An aspartate on a helix of the target, a VOC domain-containing protein from Actinomycetes, is met by both chains of an antibody Fv. Every structure and binding effect described here is computed rather than measured.

Target: MPPQMKLSAITLDCPDPPALAAFYQRATGLEPHPKSDAHFAALRDGDGLFLGFQRVDDYRAPRWPEQTVPQQFHLDFDVDDLDEAEAWLLDLGASRPQYQPQQDRWRVLLDPAGHPFCLVATG

Starting Fv: VH: EVQLVQSGAEVKKPGASVKVSCKASGYSLTNTIMHWVRQAPGQGLEWIGGIAASTGYAYYRRKFQGRVTMTADTSTSTVYMELSSLRSEDTAVYYCARGPPVKAGSPEYSFYWGQGTLVTVSS VL: DVQVTQSPSSLSASVGDRVTITCRSSQSSKNKNGIILVSWYLHKPGKAPQLLIYDASKRASGVPDRFSGSGSGTDFTLTISSLQPEDFATYYCLQKQKLRVTFGQGTKVEIK

Computed backbone of the complex, before any changes:
């Protein structure tokens, strides 16, 4: 009988946890964890997964699609409309890499710390 | 340094169209939304719409739907707003404004506004 | 289709006065259609609008401590604790739901 394990958090490295948490809070509506500070911030989806942000000194942003500084993990977000969602996230401070492998099915954006993430059309 | 430079003042007759340009420098046009806002004499600010230059995706306040078209030319870093079927109440100063991108290490950013373009509609 | 009502439309005040401006939206700041972002701007004739408050209560960089924002749901307030000569301007509440932006009608603050 395997031991009980529950995935409780995914944590992203960044130079400024409150700033990156604010970006994802605005983007997703997830609630801030009350014990966030300058070294660690988190967002919670109700009783579900934490999205955490850990300060790293001498932070080096990922370089996507290159592998010189590979991505950590990347997040996927289901969205109703790719164009609307991309526009919203750019307005919040994401950036758009020029390379888009399947722009009609998903969009790759970079968050303010340079982590790639995907918007995936539901449908 | 971010700069938004708009085209010059225009005088139009009712029923005509006007096309205002906004040339951006000091940042990548494809990483932000360009908003358009107007102010009629003695009135407050009124949002018209916005455009994501990366995809050409434009969205408008319902009041302007059908009369306004926004386009972008990334090769010249220029965004355009065209308003058709002009009326005397369309007399206003028209502004382009870059949405507030969140840069790494900052959860906040000041809007950058163009200098404004006076459009006068008179019979 | 967020409706934004700002109050008062104008006021007269003296240097040193406490000024309170309110902003009411037709929709809660968080609802099933996503988050509504609330900010406050200052606008002087011949100048670009200046961001004062973002996320309802956070002061923008370089904005003096006398400016504060508060509120949640549908009701938001900008407070100037001690009015200074440079604060005579028109103030706008801005609400943003996803991509759509609505300005309040503005509050003109004039010297008495």
């Amino acid at each position: 009988m395997p031991p009980q394990m529950k995935l409780s958090a995914i944590t992203l490295d960044c130079p400024d946890p409150p700033a990156l948490a604010a970006f994802y809070q605005r983007a997703t509506g997830l609630e801030p964890h009350p014990k966030s500070d300058a070294h660690f911030a988190a967002l919670r989806d109700g009783d579900g997964l934490f999205l955490g942000f850990q300060r790293v000194d001498d932070y080096r942003a990922p370089r996507w699609p290159e592998q010189t500084v590979p991505q950590q993990f990347h997040l996927d977000f289901d969205v109703d409309d790719l164009d609307e969602a991309e526009a919203w996230l750019l307005d919040l401070g994401a950036s758009r890499p020029q390379y888009q492998p399947q722009q009609d099915r998903w969009r790759v954006l970079l968050d303010p710390a340079g982590h790639p993430f995907c918007l995936v059309a539901t449908g | 340094e971010v700069q938004l430079v708009q085209s010059g003042a225009e005088v139009k007759k009712p029923g005509a169209s006007v096309k205002v340009s906004c040339k951006a420098s000091g940042y990548s046009l494809t990483n932000t939304i360009m908003h358009w806002v107007r102010q009629a004499p003695g009135q407050g600010l009124e949002w018209i719409g916005g455009i994501a230059a990366s995809t050409g995706y434009a969205y408008y306040r319902r009041k302007f739907q059908g009369r306004v078209t926004m386009t972008a030319d990334t090769s010249t870093s220029t965004v355009y707003m065209e308003l058709s079927s002009l009326r005397s109440e369309d007399t206003a100063v028209y502004y382009c404004a870059r949405g507030p991108p969140v840069k790494a290490g900052s959860p906040e950013y000041s809007f950058y506004w163009g200098q404004g373009t006076l459009v006068t509609v008179s019979s | 289709d967020v409706q934004v009502t700002q109050s008062p439309s104008s006021l007269s005040a003296s240097v040193g006065d406490r000024v309170t401006i309110t902003c009411r939206s037709s929709q809660s700041s968080k609802n099933k259609n996503g988050i509504i972002l609330v900010s406050w701007y200052l606008h002087k004739p011949g100048k670009a609008p200046q961001l004062l408050i973002y996320d309802a209560s956070k002061r923008a960089s370089g904005v003096p401590d006398r400016f504060s924002g508060s509120g949640s749901g549908t009701d938001f307030t900008l407070t100037i604790s001690s009015l200074q000569p440079e604060d005579f301007a028109t103030y706008y509440c801005l609400q943003k739901q996803k991509l759509r932006v609505t300005f309040g009608q503005g509050t003109k603050v004039e010297i008495k």

Numbering runs sequentially along each chain, not by an antibody scheme. That aspartate, target Asp91, hydrogen-bonds to heavy-chain His35 and pairs with light-chain Lys96. Target Arg26, on another helix, also meets both chains. Each variant is compared with the baseline, the best design so far.

## Variant 1

Heavy-chain threonine 32 to serine (CDR-H1) accompanies heavy-chain glycine 99 to histidine (CDR-H3). The originals graze target Leu90 and Asp91, respectively. With both substitutions, the modelled complex seems more tightly bound, and this becomes the baseline. His99 packs against Asp91 and hydrogen-bonds to it, probably contributing more than Ser32, which still only grazes Leu90.

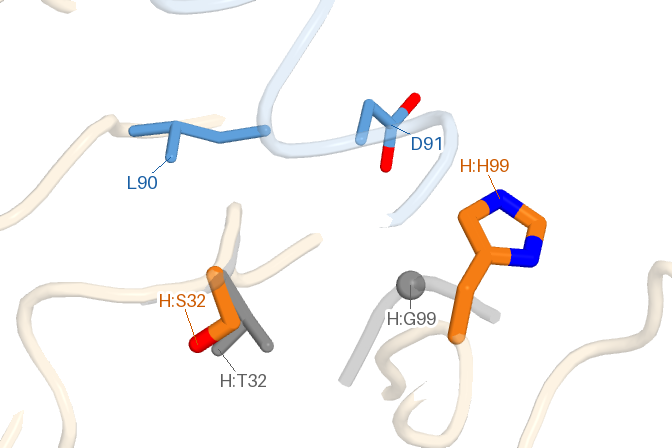
Heavy-chain glycine 99 to histidine and threonine 32 to serine, old in gray and new in orange, with target Leu90 and Asp91 in blue. Only one of the repeated predictions is pictured each time, with dashes for its possible hydrogen bonds; a bond that most other predictions lack is treated as absent in the text.

## Variant 2

Heavy-chain serine 54 to glutamine (CDR-H2) joins heavy-chain tyrosine 109 to lysine (CDR-H3). Ser54 hydrogen-bonds to target Glu86; Tyr109 lies against target Arg26, Asp91 and Leu92 and hydrogen-bonds to Asp91's backbone. Carrying these, the binder is predicted to attach less firmly. Both replacements merely brush the target, suggesting that flexible side chains cannot reproduce those contacts.

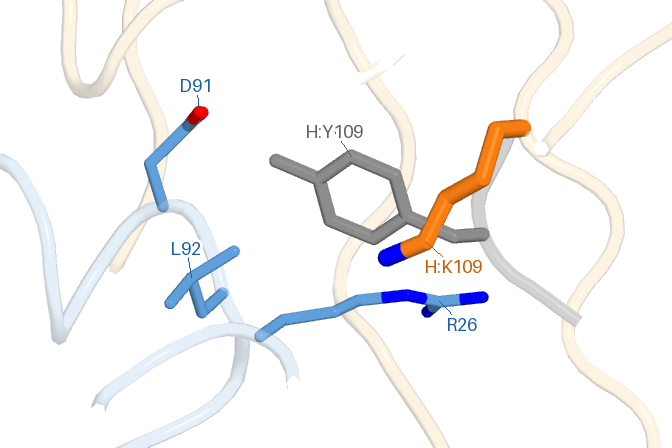
Heavy-chain tyrosine 109 to lysine, with target Arg26, Asp91 and Leu92.

## Variant 3

Heavy-chain tyrosine 109 to asparagine removes the same ring, while light-chain isoleucine 35 to tyrosine (CDR-L1) alters a contact with target Gly29. Predicted binding goes down sharply. Asn109, probably too short, makes no lasting contact, and Tyr35 only skims the target.

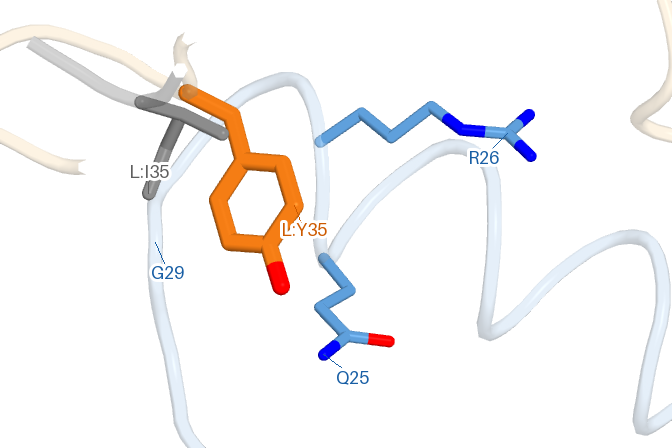
Light-chain isoleucine 35 to tyrosine, with target Gln25, Arg26 and Gly29.

## Variant 4

Heavy-chain serine 32 to histidine and histidine 99 to lysine revisit the positions beside target Leu90 and Asp91. This variant is expected to bind less tightly than the baseline. Lys99 reaches Asp91's backbone, but heavy-chain Tyr109 loses its hydrogen bond there, perhaps through competition. His32 finds no stable partner.

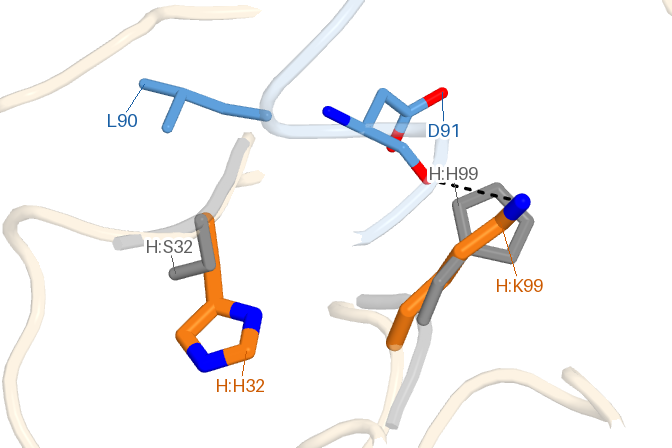
Heavy-chain histidine 99 to lysine and serine 32 to histidine, with target Leu90 and Asp91.

## Variant 5

Heavy-chain tyrosine 57 to glycine (CDR-H2) removes a ring resting on target Asp83, Glu84 and Ala87. Light-chain lysine 58 to glutamine (CDR-L2) changes a residue without lasting target contact. With these, the computed complex seems more tightly bound, and both carry forward. Neither new residue engages the target, but heavy-chain Thr55 now meets Asp83 and light-chain Leu99 meets target Asp91. Glycine may let its loop settle closer.

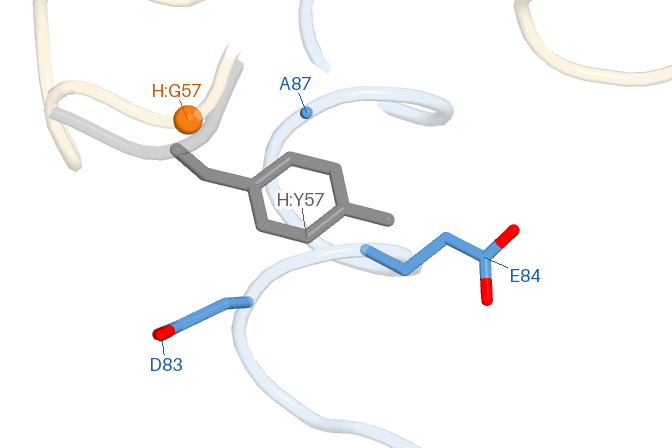
Heavy-chain tyrosine 57 to glycine, with target Asp83, Glu84 and Ala87.

## Variant 6

Heavy-chain histidine 99 to tyrosine and valine 102 to leucine enlarge CDR-H3 residues touching target Asp91 and Pro112, respectively. Carrying them, the binder is predicted to attach less firmly. Both contacts persist, leaving the decline unexplained.

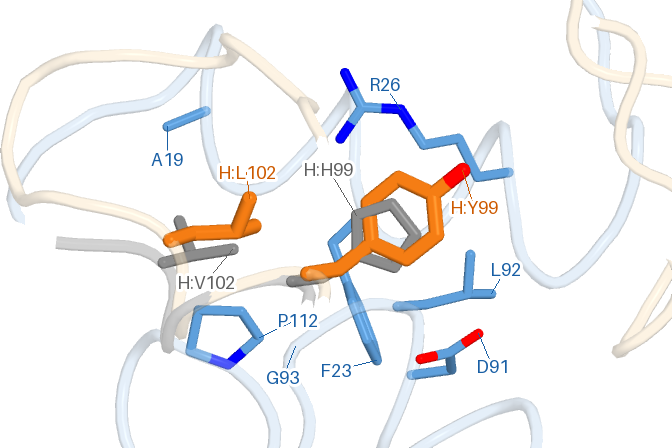
Heavy-chain valine 102 to leucine and histidine 99 to tyrosine, with target residues including Asp91 and Pro112.

## Variant 7

Heavy-chain proline 107 to tyrosine (CDR-H3) comes with light-chain aspartate 55 to glutamine (CDR-L2). Both originals hold target Arg26, Pro107 through its backbone and Asp55 through a salt bridge. Computed binding drops steeply. No reliable pose emerges, so lost charge pairing and an altered loop shape are only possible causes.

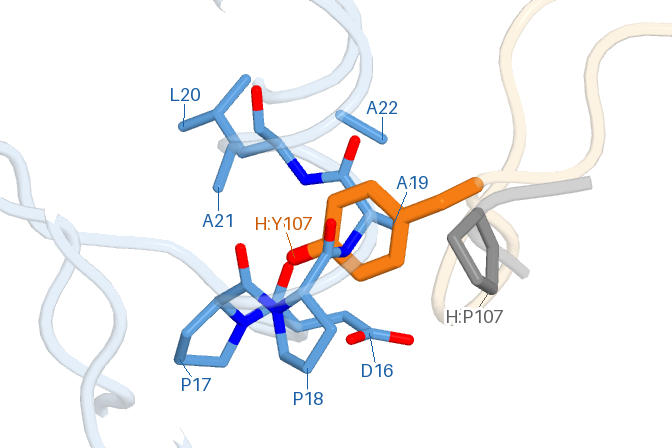
Heavy-chain proline 107 to tyrosine, superimposed on the baseline pose, with target Asp16 through Ala22.

## Variant 8

Heavy-chain tyrosine 109 to aspartate replaces the ring spanning target Arg26, Asp91 and Leu92. Light-chain leucine 99 to isoleucine (CDR-L3) reshapes a residue against target Ala87, Trp88 and Asp91. The variant is expected to bind less tightly than the baseline. Asp109 keeps only Arg26, and Ile99 also lets go of Asp91, so reduced packing is the likely cost.

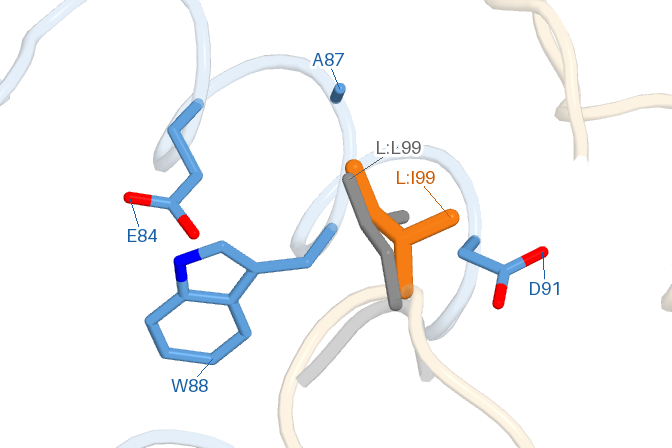
Light-chain leucine 99 to isoleucine, with target Glu84, Ala87, Trp88 and Asp91.

## Variant 9

Heavy-chain serine 54 to alanine and valine 102 to serine change the partners of target Glu86 and Pro112. With these, the modelled complex seems more loosely bound. Ala54 cannot make the hydrogen bond and Ser102 hardly reaches Pro112, apparently outweighing a new salt bridge from light-chain Lys98 to target Glu84.

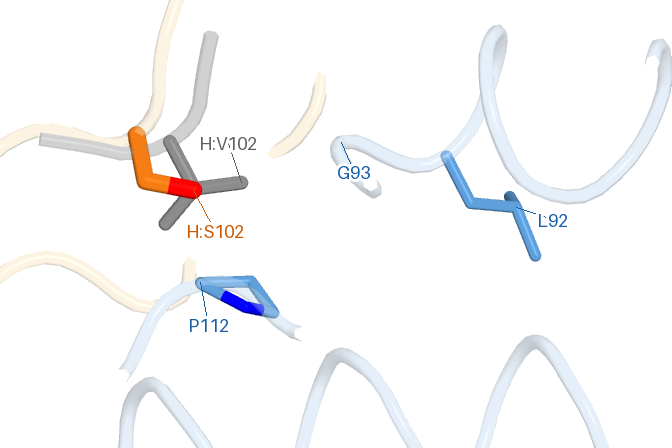
Heavy-chain valine 102 to serine, with target Leu92, Gly93 and Pro112.

## Variant 10

Heavy-chain isoleucine 33 to valine (CDR-H1) trims a residue against target Ala87 and Asp91, alongside light-chain isoleucine 35 to leucine at target Gly29. Carrying both, the binder is predicted to attach more firmly, and it becomes the baseline. These contacts remain, and heavy-chain Thr55 gains target Glu86, hinting at a subtly closer fit.

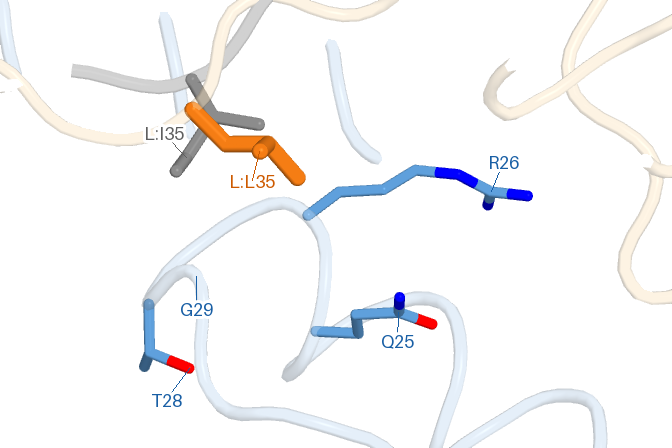
Light-chain isoleucine 35 to leucine, with target Gln25, Arg26, Thr28 and Gly29.

## Variant 11

Heavy-chain histidine 99 to asparagine and light-chain aspartate 55 to glutamate alter partners of target Asp91 and Arg26, respectively. Predicted binding goes down. The packing and salt bridge both survive, though heavy-chain Thr55 loses target Glu86. The contacts offer no clear explanation.

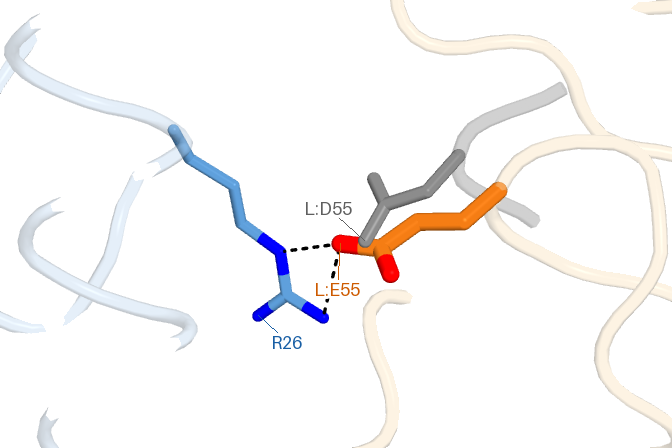
Light-chain aspartate 55 to glutamate, with target Arg26.

## Variant 12

Heavy-chain alanine 104 to glycine (CDR-H3) joins light-chain lysine 98 to arginine (CDR-L3). Ala104 brushes target Asp16, and Lys98 rests on target Trp88. This variant is expected to bind about as well as the baseline, which stays. Gly104 loses contact, while Arg98 keeps Trp88 and adds salt bridges to target Asp80 and Glu84. Such bridges may gain little where water competes.

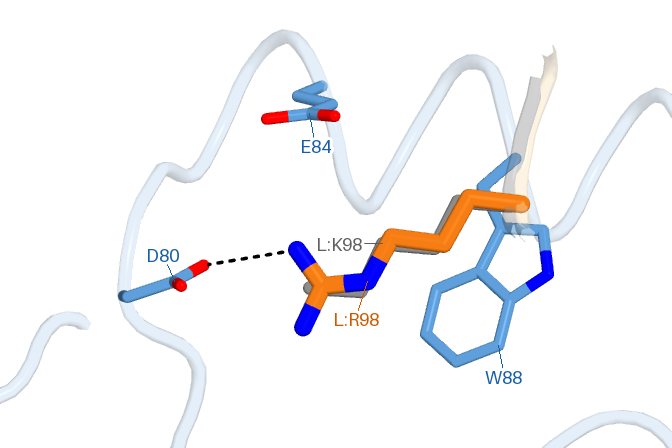
Light-chain lysine 98 to arginine, with target Asp80, Glu84 and Trp88.

## Variant 13

Heavy-chain tyrosine 109 to phenylalanine and light-chain aspartate 55 to lysine change two partners of target Arg26. With these, the modelled complex seems far more loosely bound. Lys55 puts positive charge beside Arg26, probably repelling it. Phe109, lacking the hydroxyl, lies against target Trp88 and Leu92 with no hydrogen bond to target Asp91.

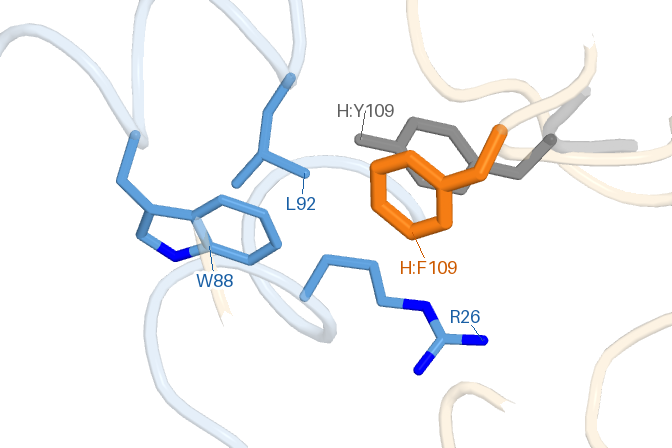
Heavy-chain tyrosine 109 to phenylalanine, the baseline superimposed on the new pose, with target Arg26, Trp88 and Leu92.

## Variant 14

Heavy-chain histidine 35 to glutamate (CDR-H1) replaces a hydrogen-bond partner of target Asp91; light-chain leucine 37 to aspartate (CDR-L1) replaces a residue against target Arg26. Carrying these, the binder is predicted to attach far less firmly. Its pose is uncertain, but an acid facing Asp91 and a charge replacing nonpolar packing could both be costly.

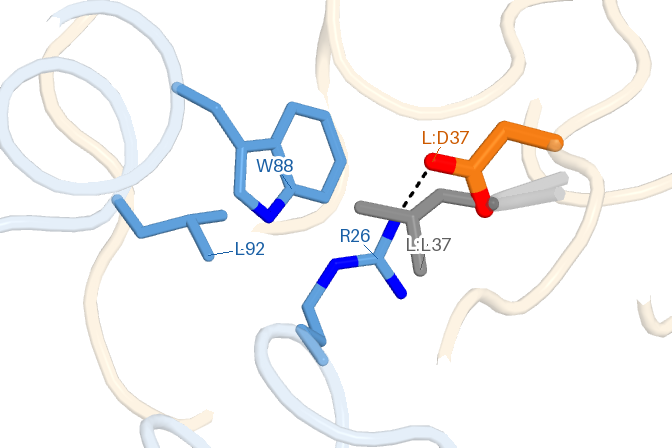
Light-chain leucine 37 to aspartate, with target Arg26, Trp88 and Leu92.

## Variant 15

Heavy-chain tyrosine 109 to glutamate accompanies light-chain tyrosine 54 to leucine, in the framework. The first ring presses against target Arg26, which the second only grazes. This variant is expected to bind much less tightly than the baseline. Leu54 still grazes Arg26, but Glu109 disengages, possibly repelled by target Asp91, and heavy-chain Pro107 loses its hydrogen bond.

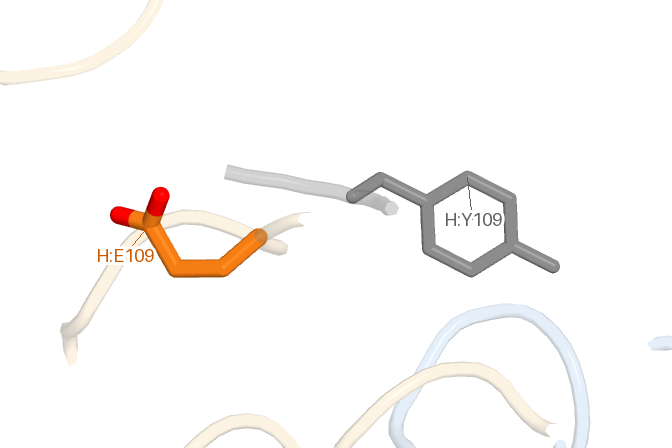
Heavy-chain tyrosine 109 to glutamate, with the baseline superimposed on the new pose.

## Variant 16

Heavy-chain histidine 99 to serine and glutamate 108 to serine shorten CDR-H3 residues that rest on target Asp91 and brush target Arg26, respectively. Computed binding falls sharply. Ser99 hydrogen-bonds to Asp91, but Ser108 loses contact, and heavy-chain Pro107 and Tyr109 lose their hydrogen bonds. The original side chains may help position the loop.

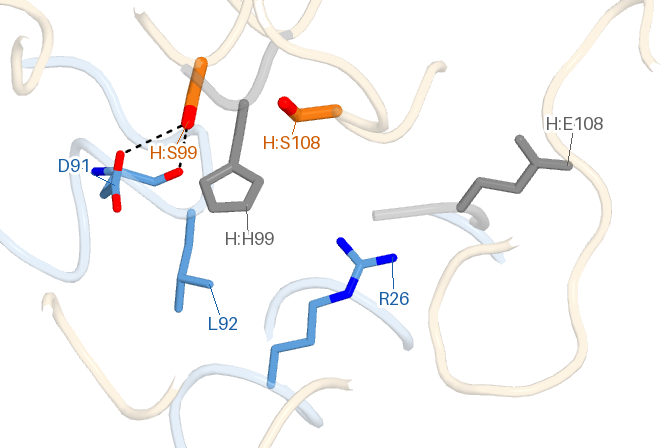
Heavy-chain histidine 99 to serine and glutamate 108 to serine, with target Arg26, Asp91 and Leu92.

## What the predictions favor

Variant 10 is the overall best, with a confidently modelled interface and far stronger predicted binding than the start. It carries heavy-chain Ser32, Val33, Gly57 and His99, plus light-chain Leu35 and Gln58.

Final Fv: VH: EVQLVQSGAEVKKPGASVKVSCKASGYSLTNSVMHWVRQAPGQGLEWIGGIAASTGGAYYRRKFQGRVTMTADTSTSTVYMELSSLRSEDTAVYYCARHPPVKAGSPEYSFYWGQGTLVTVSS VL: DVQVTQSPSSLSASVGDRVTITCRSSQSSKNKNGLILVSWYLHKPGKAPQLLIYDASQRASGVPDRFSGSGSGTDFTLTISSLQPEDFATYYCLQKQKLRVTFGQGTKVEIK

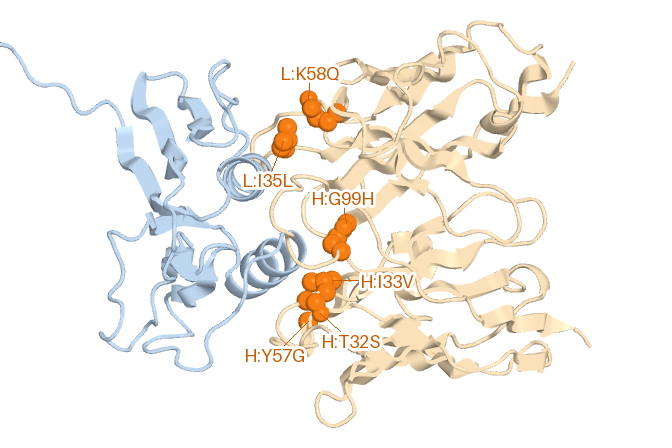
The final complex, target pale blue and binder pale orange, with side chains differing from the start as orange spheres.

Because substitutions come in pairs, individual preferences are inferences. Around target Asp91, the predictions favor histidines at heavy-chain 35 and 99, lysine at light-chain 96 and leucine at light-chain 99. At target Arg26, they favor the charge of light-chain Asp55, nonpolar light-chain Leu37 and the backbone of heavy-chain Pro107. Heavy-chain Tyr109 links both regions with its ring and hydroxyl.

Elsewhere they favor a small hydroxyl side chain at heavy-chain 54, compact valines at heavy-chain 33 and 102, and leucine at light-chain 35, with no need for bulk at heavy-chain 57. They argue against replacing heavy-chain Tyr109 or His99, placing like charges beside target Arg26 or Asp91, and assuming that extra salt bridges strengthen binding.